Interviewer: What is the target?

Designer: A LysR family transcriptional regulator from Psychrobacter, possibly just one domain of it. The binder is a nanobody.

Interviewer: The target sequence is MLDELIKIDIKTLRSFMAIVECQGVTAAQSRLNVTTSVISGHLTHLEDRLGMTLCHRGRAGFKLTEDGAAVYEACLSFTEAVASFQHQLHYIRQLDSVRGGHIRLCLIDQMPTLFL

The starting nanobody is QVQLQESGGGLVQPGGSLRLSCAASGLISRIRIMGWFRQAPGKEREFVAMIRTSDGSTDYADSVKGRFTISRDNGKNTVYLQMDSLKPEDTAVYYCAASGFSSSLLFRNGFINSWGQGTQVTVSS

Co-folded model of the target and the binder:
Amino acid sequence: MLDELIKIDIKTLRSFMAIVECQGVTAAQSRLNVTTSVISGHLTHLEDRLGMTLCHRGRAGFKLTEDGAAVYEACLSFTEAVASFQHQLHYIRQLDSVRGGHIRLCLIDQMPTLFL
Amino acid sequence: QVQLQESGGGLVQPGGSLRLSCAASGLISRIRIMGWFRQAPGKEREFVAMIRTSDGSTDYADSVKGRFTISRDNGKNTVYLQMDSLKPEDTAVYYCAASGFSSSLLFRNGFINSWGQGTQVTVSS
Repeated sequence: MLDELIKIDIKTLRSFMAIVECQGVTAAQSRLNVTTSVISGHLTHLEDRLGMTLCHRGRAGFKLTEDGAAVYEACLSFTEAVASFQHQLHYIRQLDSVRGGHIRLCLIDQMPTLFL
Repeated sequence: QVQLQESGGGLVQPGGSLRLSCAASGLISRIRIMGWFRQAPGKEREFVAMIRTSDGSTDYADSVKGRFTISRDNGKNTVYLQMDSLKPEDTAVYYCAASGFSSSLLFRNGFINSWGQGTQVTVSS
């Protein structure tokens, strides 16, 4: 599973999501702080790897395909899973920090309302 | 396969109120977002409001914010659009919409799996 995920360059997914959310390659440029050439290259690379056409650019402007909509929905699920994983790692780091420190006299800190 | 049936349209004076209803039937467990679009004569269908089935979160078109409220029943297969402070500009056919995508951006951009037949709302003195 992870080996297959490593084959997908995360930068191409990030660029695709930005294109969708900003409604175009030019608009995504300022959000990602890279050139439109880089963003277009990422989109082409992602499309080639998936064997899908995700977007069209025509006289009516940017349009997401049905495949593009499905891939974007999958990208949202992926980012939620990554965020959940990062949150778990954050708690592990905080728990390790608390275990490394000594418990202060929490009785004193907690007594002013009950036992003063 | 999801079927949608709207009701509650009609004629109302400016400043008046209406409440639209949309009942969903069929494979309703696959619905992630329900909402409303509207189409005025000679114009393209436009997003009005949506509600997410998972957490009840809502989104609105700027033109109706503060005047319209979307909600759903305890059974979660009927959605309502409470329309207050109605204006002549709100005159349109109102369509119920349902989507299996969870993204509000996809919903707003018309990636809709099922449409209702529409109900007319007319705001006129």

Where do they meet?

Designer: At a site formed by target helix residues V20, E21, E66, A69, A70, Y72, E73 and L76, and loop residues Q23, F62, L64 and T65. The nanobody reaches it with its CDR3 loop. Numbering is sequential along each chain, not an antibody scheme. Every structure and binding outcome here is computed, not measured.

Interviewer: Each mutant faces the incumbent, the best design so far. How does the nanobody swap L106→M fare?

Designer: L106, in CDR3, rests against the target's A69 and Y72. The mutant underperforms badly in silico, and no reliable bound pose emerges. Methionine is also hydrophobic, so the branched shape of leucine probably matters.

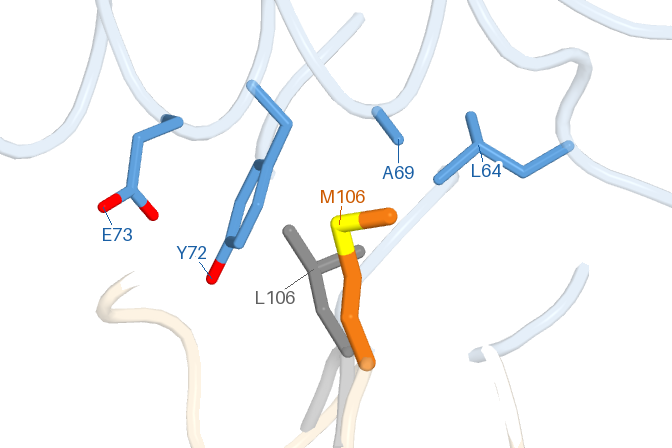
L106→M overlaid on the incumbent's pose near A69 and Y72, with the old side chain gray, the new one orange and target residues blue. Throughout, dashed lines are the polar contacts of just the one model drawn; the description keeps to bonds found in a majority of the models.

Interviewer: And R30→I?

Designer: R30 sits in CDR1 and has no consistent contact with the target. In silico, the mutant underperforms by a wide margin, and its placement is uncertain. The contacts don't explain this.

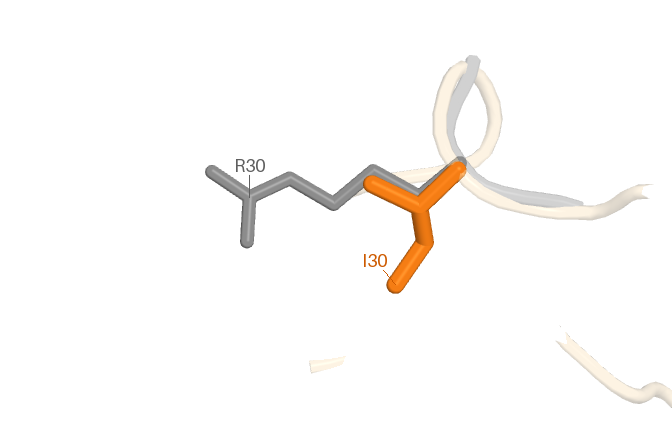
R30→I, with no target residue close enough to draw.

Interviewer: What about L106→D + F111→H?

Designer: Both are in CDR3, with L106 on the target's A69 and Y72, and F111 across L64, T65, E66 and A69. The pair heavily underperforms in silico, leaving no dependable pose. Burying polar groups on this largely nonpolar patch may be costly, though neither swap can be blamed alone.

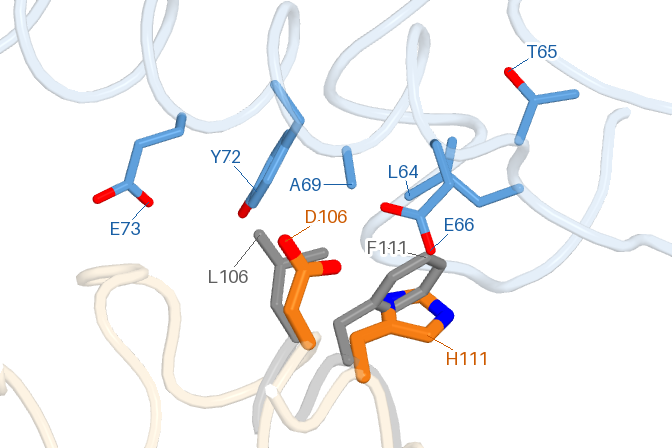
L106→D + F111→H overlaid on the incumbent's pose near target L64, A69 and Y72.

Interviewer: How does S103→L do?

Designer: The backbone of S103, in CDR3, hydrogen-bonds to the target's E73. This mutant underperforms sharply in silico and cannot be placed with confidence. Leucine may be too bulky where the loop runs so close to the helix.

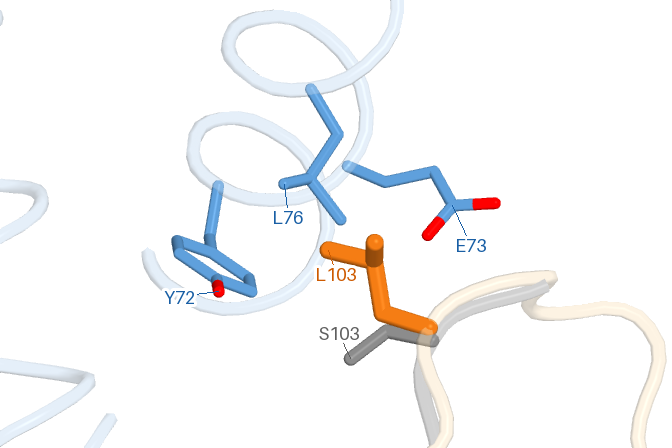
S103→L overlaid on the incumbent's pose near target Y72, E73 and L76.

Interviewer: What happens with F111→W?

Designer: F111 covers the target's L64, T65, E66 and A69. With tryptophan, the design falls far behind, underperforming in silico with no clear pose. The larger ring system may not fit that surface.

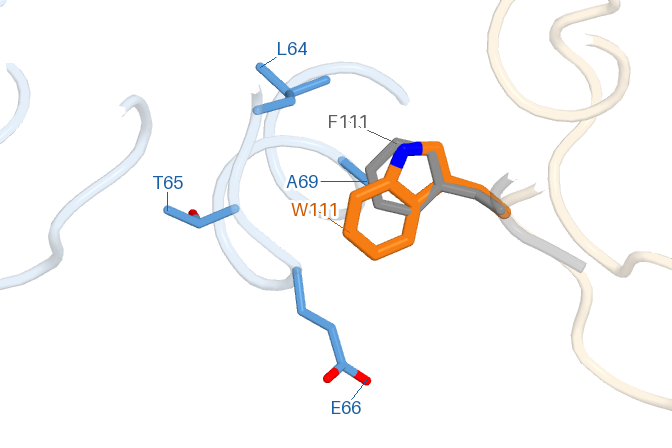
F111→W beside target L64, T65, E66 and A69.

Interviewer: And D55→G + F111→I?

Designer: D55, in CDR2, makes no lasting target contact, while F111 lies on the stretch from L64 to A69. Together the swaps underperform severely in silico, and the binding mode is unresolved. Losing the flat ring is a plausible cause, but the glycine could contribute too.

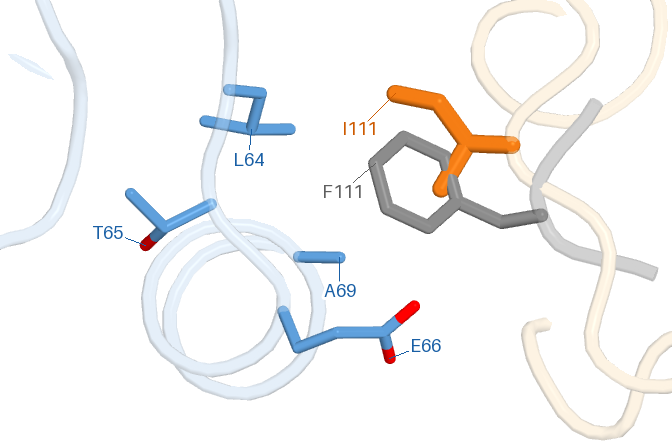
F111→I beside target L64, T65, E66 and A69.

Interviewer: What does S103→T do?

Designer: It adds a methyl to the serine whose backbone bonds to the target's E73. The mutant underperforms in silico, less drastically than the leucine version, but also lacks a trustworthy pose. That suggests space here is tight.

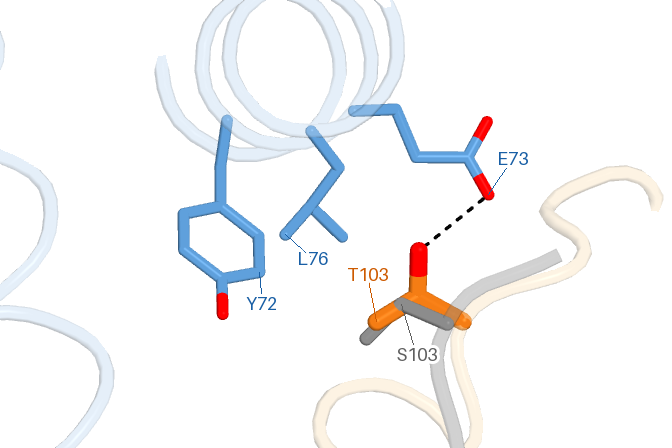
S103→T beside target Y72, E73 and L76.

Interviewer: How about its neighbor, with S102→D?

Designer: S102 hydrogen-bonds to the target's E73 through both backbone and side chain. Aspartate greatly underperforms in silico, with no convincing pose. It replaces a hydrogen-bond donor with a negative charge, which probably repels the glutamate.

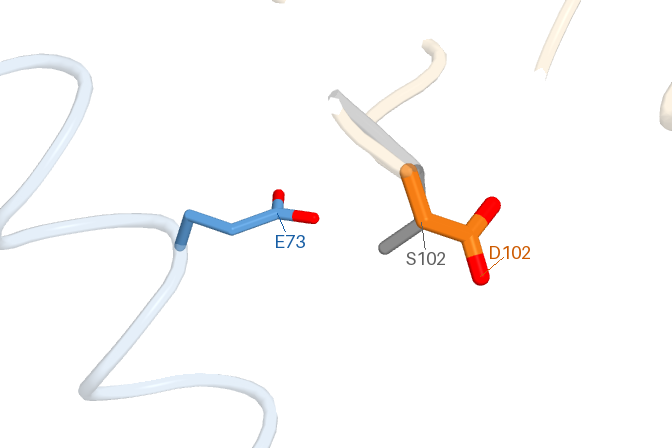
S102→D overlaid on the incumbent's pose near target E73.

Interviewer: And L105→E?

Designer: L105, in CDR3, leans on the target's E21. In silico this mutant underperforms by a long way, and its position on the target is unclear. Likely it gives up nonpolar contact while bringing like charges together.

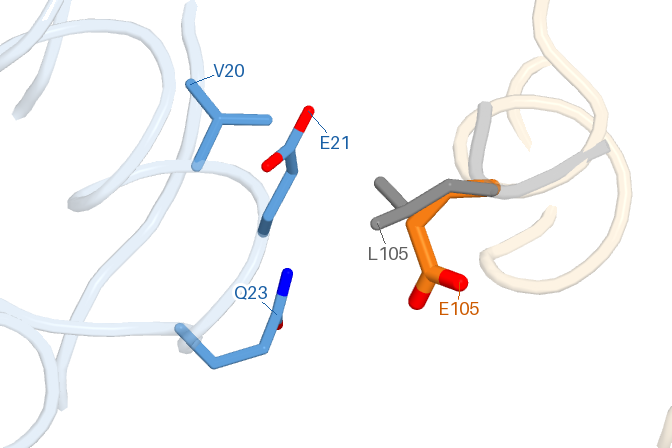
L105→E overlaid on the incumbent's pose near target V20, E21 and Q23.

Interviewer: What comes of F101→Y?

Designer: F101, in CDR3, lies against the target's A69, A70 and E73. The mutant outperforms in silico and becomes the incumbent. Tyrosine touches the same residues, so the contacts don't explain the gain. Its hydroxyl may suit the polar surroundings while the ring stays over the alanines.

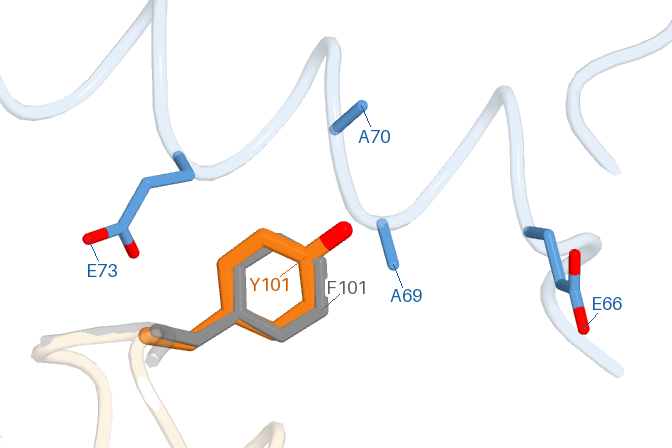
F101→Y beside target E66, A69, A70 and E73.

Interviewer: Building on that, what about S103→A + N113→I?

Designer: In the incumbent, S103 only grazes the target's Y72, E73 and L76, and N113, also in CDR3, has no stable contact. The combination outperforms in silico, so both swaps are kept. A103 nestles against Y72 and its backbone hydrogen-bonds to E73, while I113 makes no regular contact. A tiny nonpolar side chain plausibly suits this tight spot, but nothing separates the effects of the two swaps.

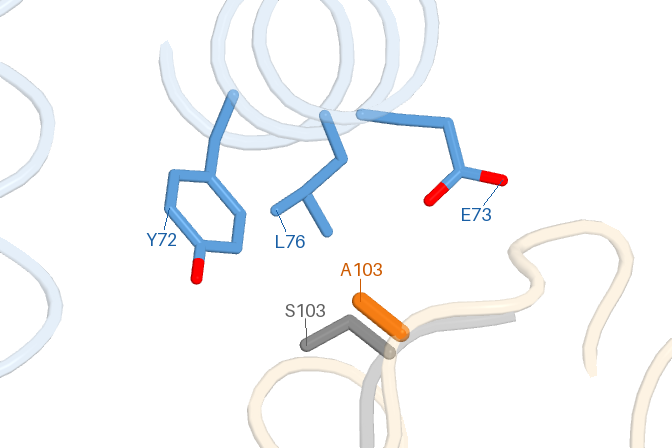
S103→A beside target Y72, E73 and L76.

Interviewer: How does Y101→N fare?

Designer: Y101 covers the target's A69, A70 and E73. Asparagine underperforms steeply in silico, and no firm pose remains. A short polar side chain probably cannot replace the ring's broad contact with the helix.

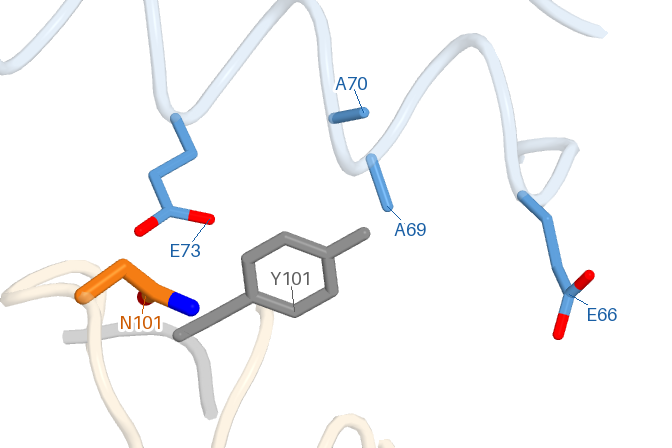
Y101→N beside target E66, A69, A70 and E73.

Interviewer: And L105→Y?

Designer: L105 now touches the target's V20 as well as E21. The mutant underperforms in silico. Tyrosine contacts V20 and Y72 and hydrogen-bonds to the backbone of V20, but loses E21. Perhaps leucine fits better, and the new bond cannot make up the difference.

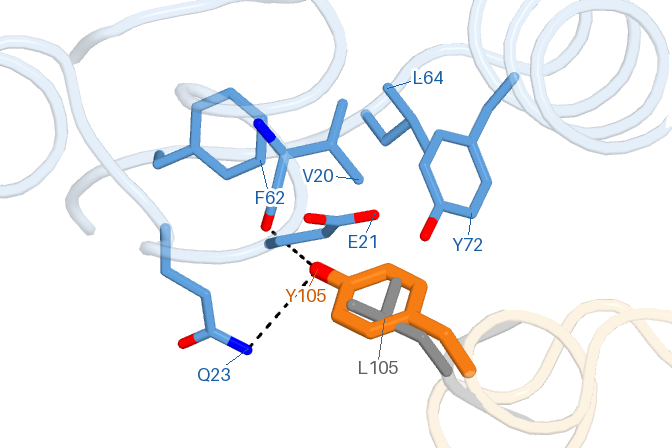
L105→Y near target V20, E21 and Y72.

Interviewer: What about Y101→W?

Designer: The tyrosine sits on the target's A69, A70 and E73. In silico, tryptophan underperforms it by a large margin. It touches the same residues, so the contacts offer no explanation. The bulkier ring may simply sit less comfortably.

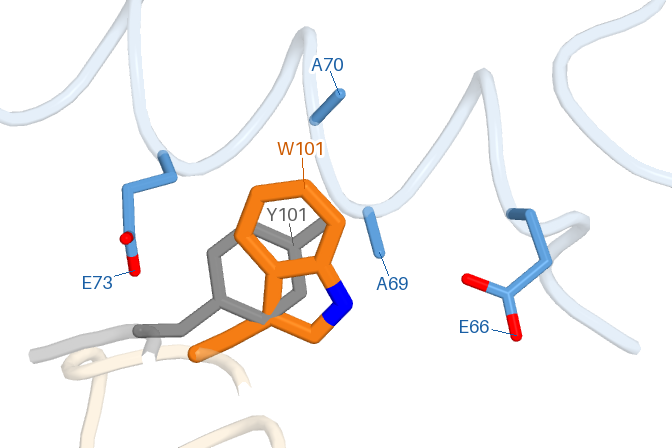
Y101→W beside target E66, A69, A70 and E73.

Interviewer: What does S102→Y do?

Designer: S102 still holds the target's E73 by backbone and side chain. This one underperforms in silico. The backbone bond survives but the side-chain bond goes, probably because tyrosine carries its hydroxyl too far out.

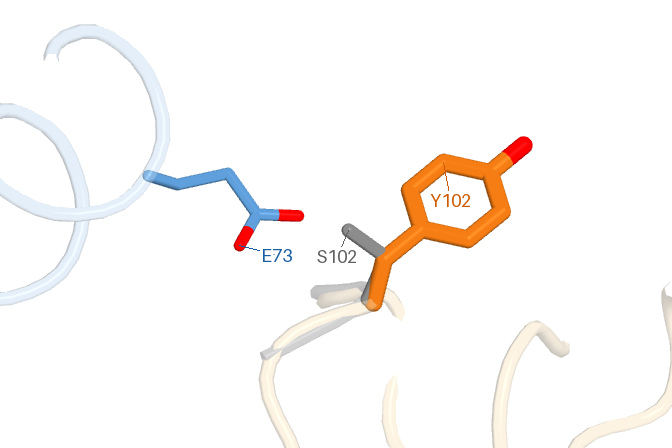
S102→Y beside target E73.

Interviewer: And N109→M?

Designer: N109, in CDR3, just brushes the target's Q23. Outperforming in silico, this mutant takes over as incumbent. M109 settles against the target's L64, and the nanobody's L105 gains contact with Y72. The longer, nonpolar side chain seems to extend the hydrophobic interface.

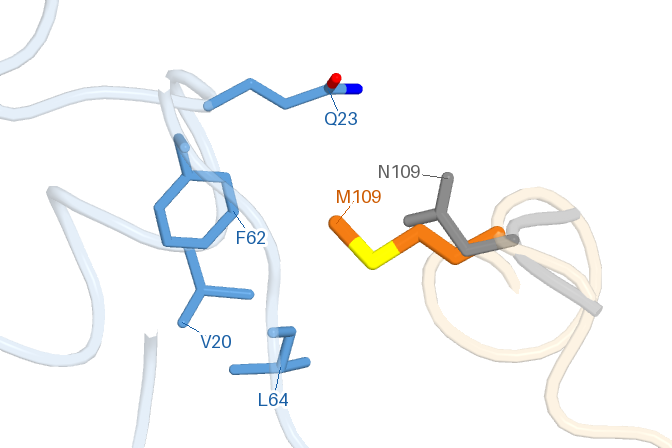
N109→M near target V20, Q23, F62 and L64.

Interviewer: How about S102→G + L106→Y?

Designer: S102 bonds to the target's E73, and L106 rests on A69 and Y72. The pair underperforms dramatically in silico, without a credible pose. Glycine removes the hydroxyl and may loosen the loop, while tyrosine may crowd the helix. Either or both could be responsible.

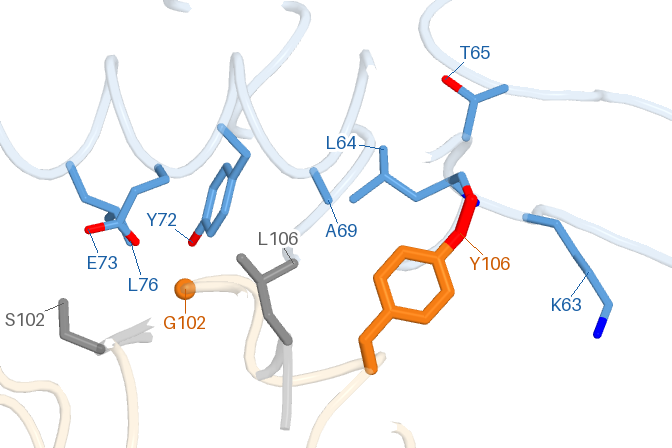
S102→G + L106→Y overlaid on the incumbent's pose near target A69, Y72 and E73.

Interviewer: Which design is best overall?

Designer: The one carrying F101→Y + S103→A + N109→M + N113→I. It far outperforms the start in silico, though its predicted interface is only moderately confident.

Its sequence is QVQLQESGGGLVQPGGSLRLSCAASGLISRIRIMGWFRQAPGKEREFVAMIRTSDGSTDYADSVKGRFTISRDNGKNTVYLQMDSLKPEDTAVYYCAASGYSASLLFRMGFIISWGQGTQVTVSS

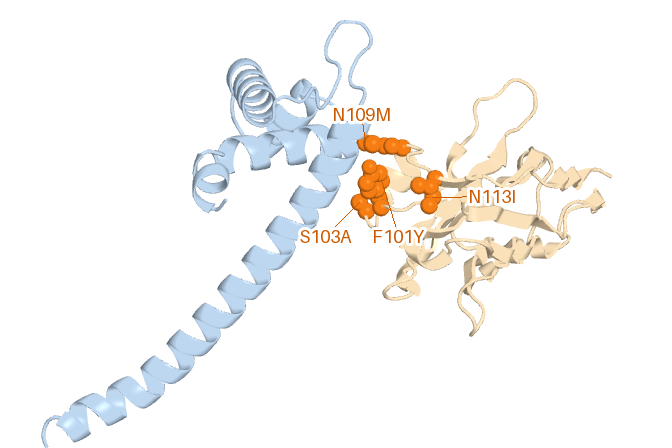
The final complex, with the target pale blue, the nanobody pale orange and side chains that differ from the start as orange spheres.

Interviewer: So what does this target want from a binder?

Designer: The predictions favor a mostly hydrophobic CDR3 anchored by hydrogen bonds to the target's E73. Those come from serine at nanobody position 102 and the backbone at 103, where a very small side chain fits beside the target's Y72. Alanine serves there, though its gain comes together with I113.

Around that anchor, they favor a single aromatic ring at 101, preferably tyrosine, over the target's A69 and A70. Leucine suits 105, against V20, E21 and Y72, and also 106, against A69 and Y72. Methionine at 109 reaches L64, and phenylalanine at 111 covers L64, T65, E66 and A69.

They disfavor negative charges facing the target's E21 or E73, extra bulk at nanobody position 103, tryptophan at 101 or 111, and trading the hydrophobic contacts for small polar side chains. Even a conservative swap at 106 carries a large predicted cost, as does replacing R30 with isoleucine away from the interface.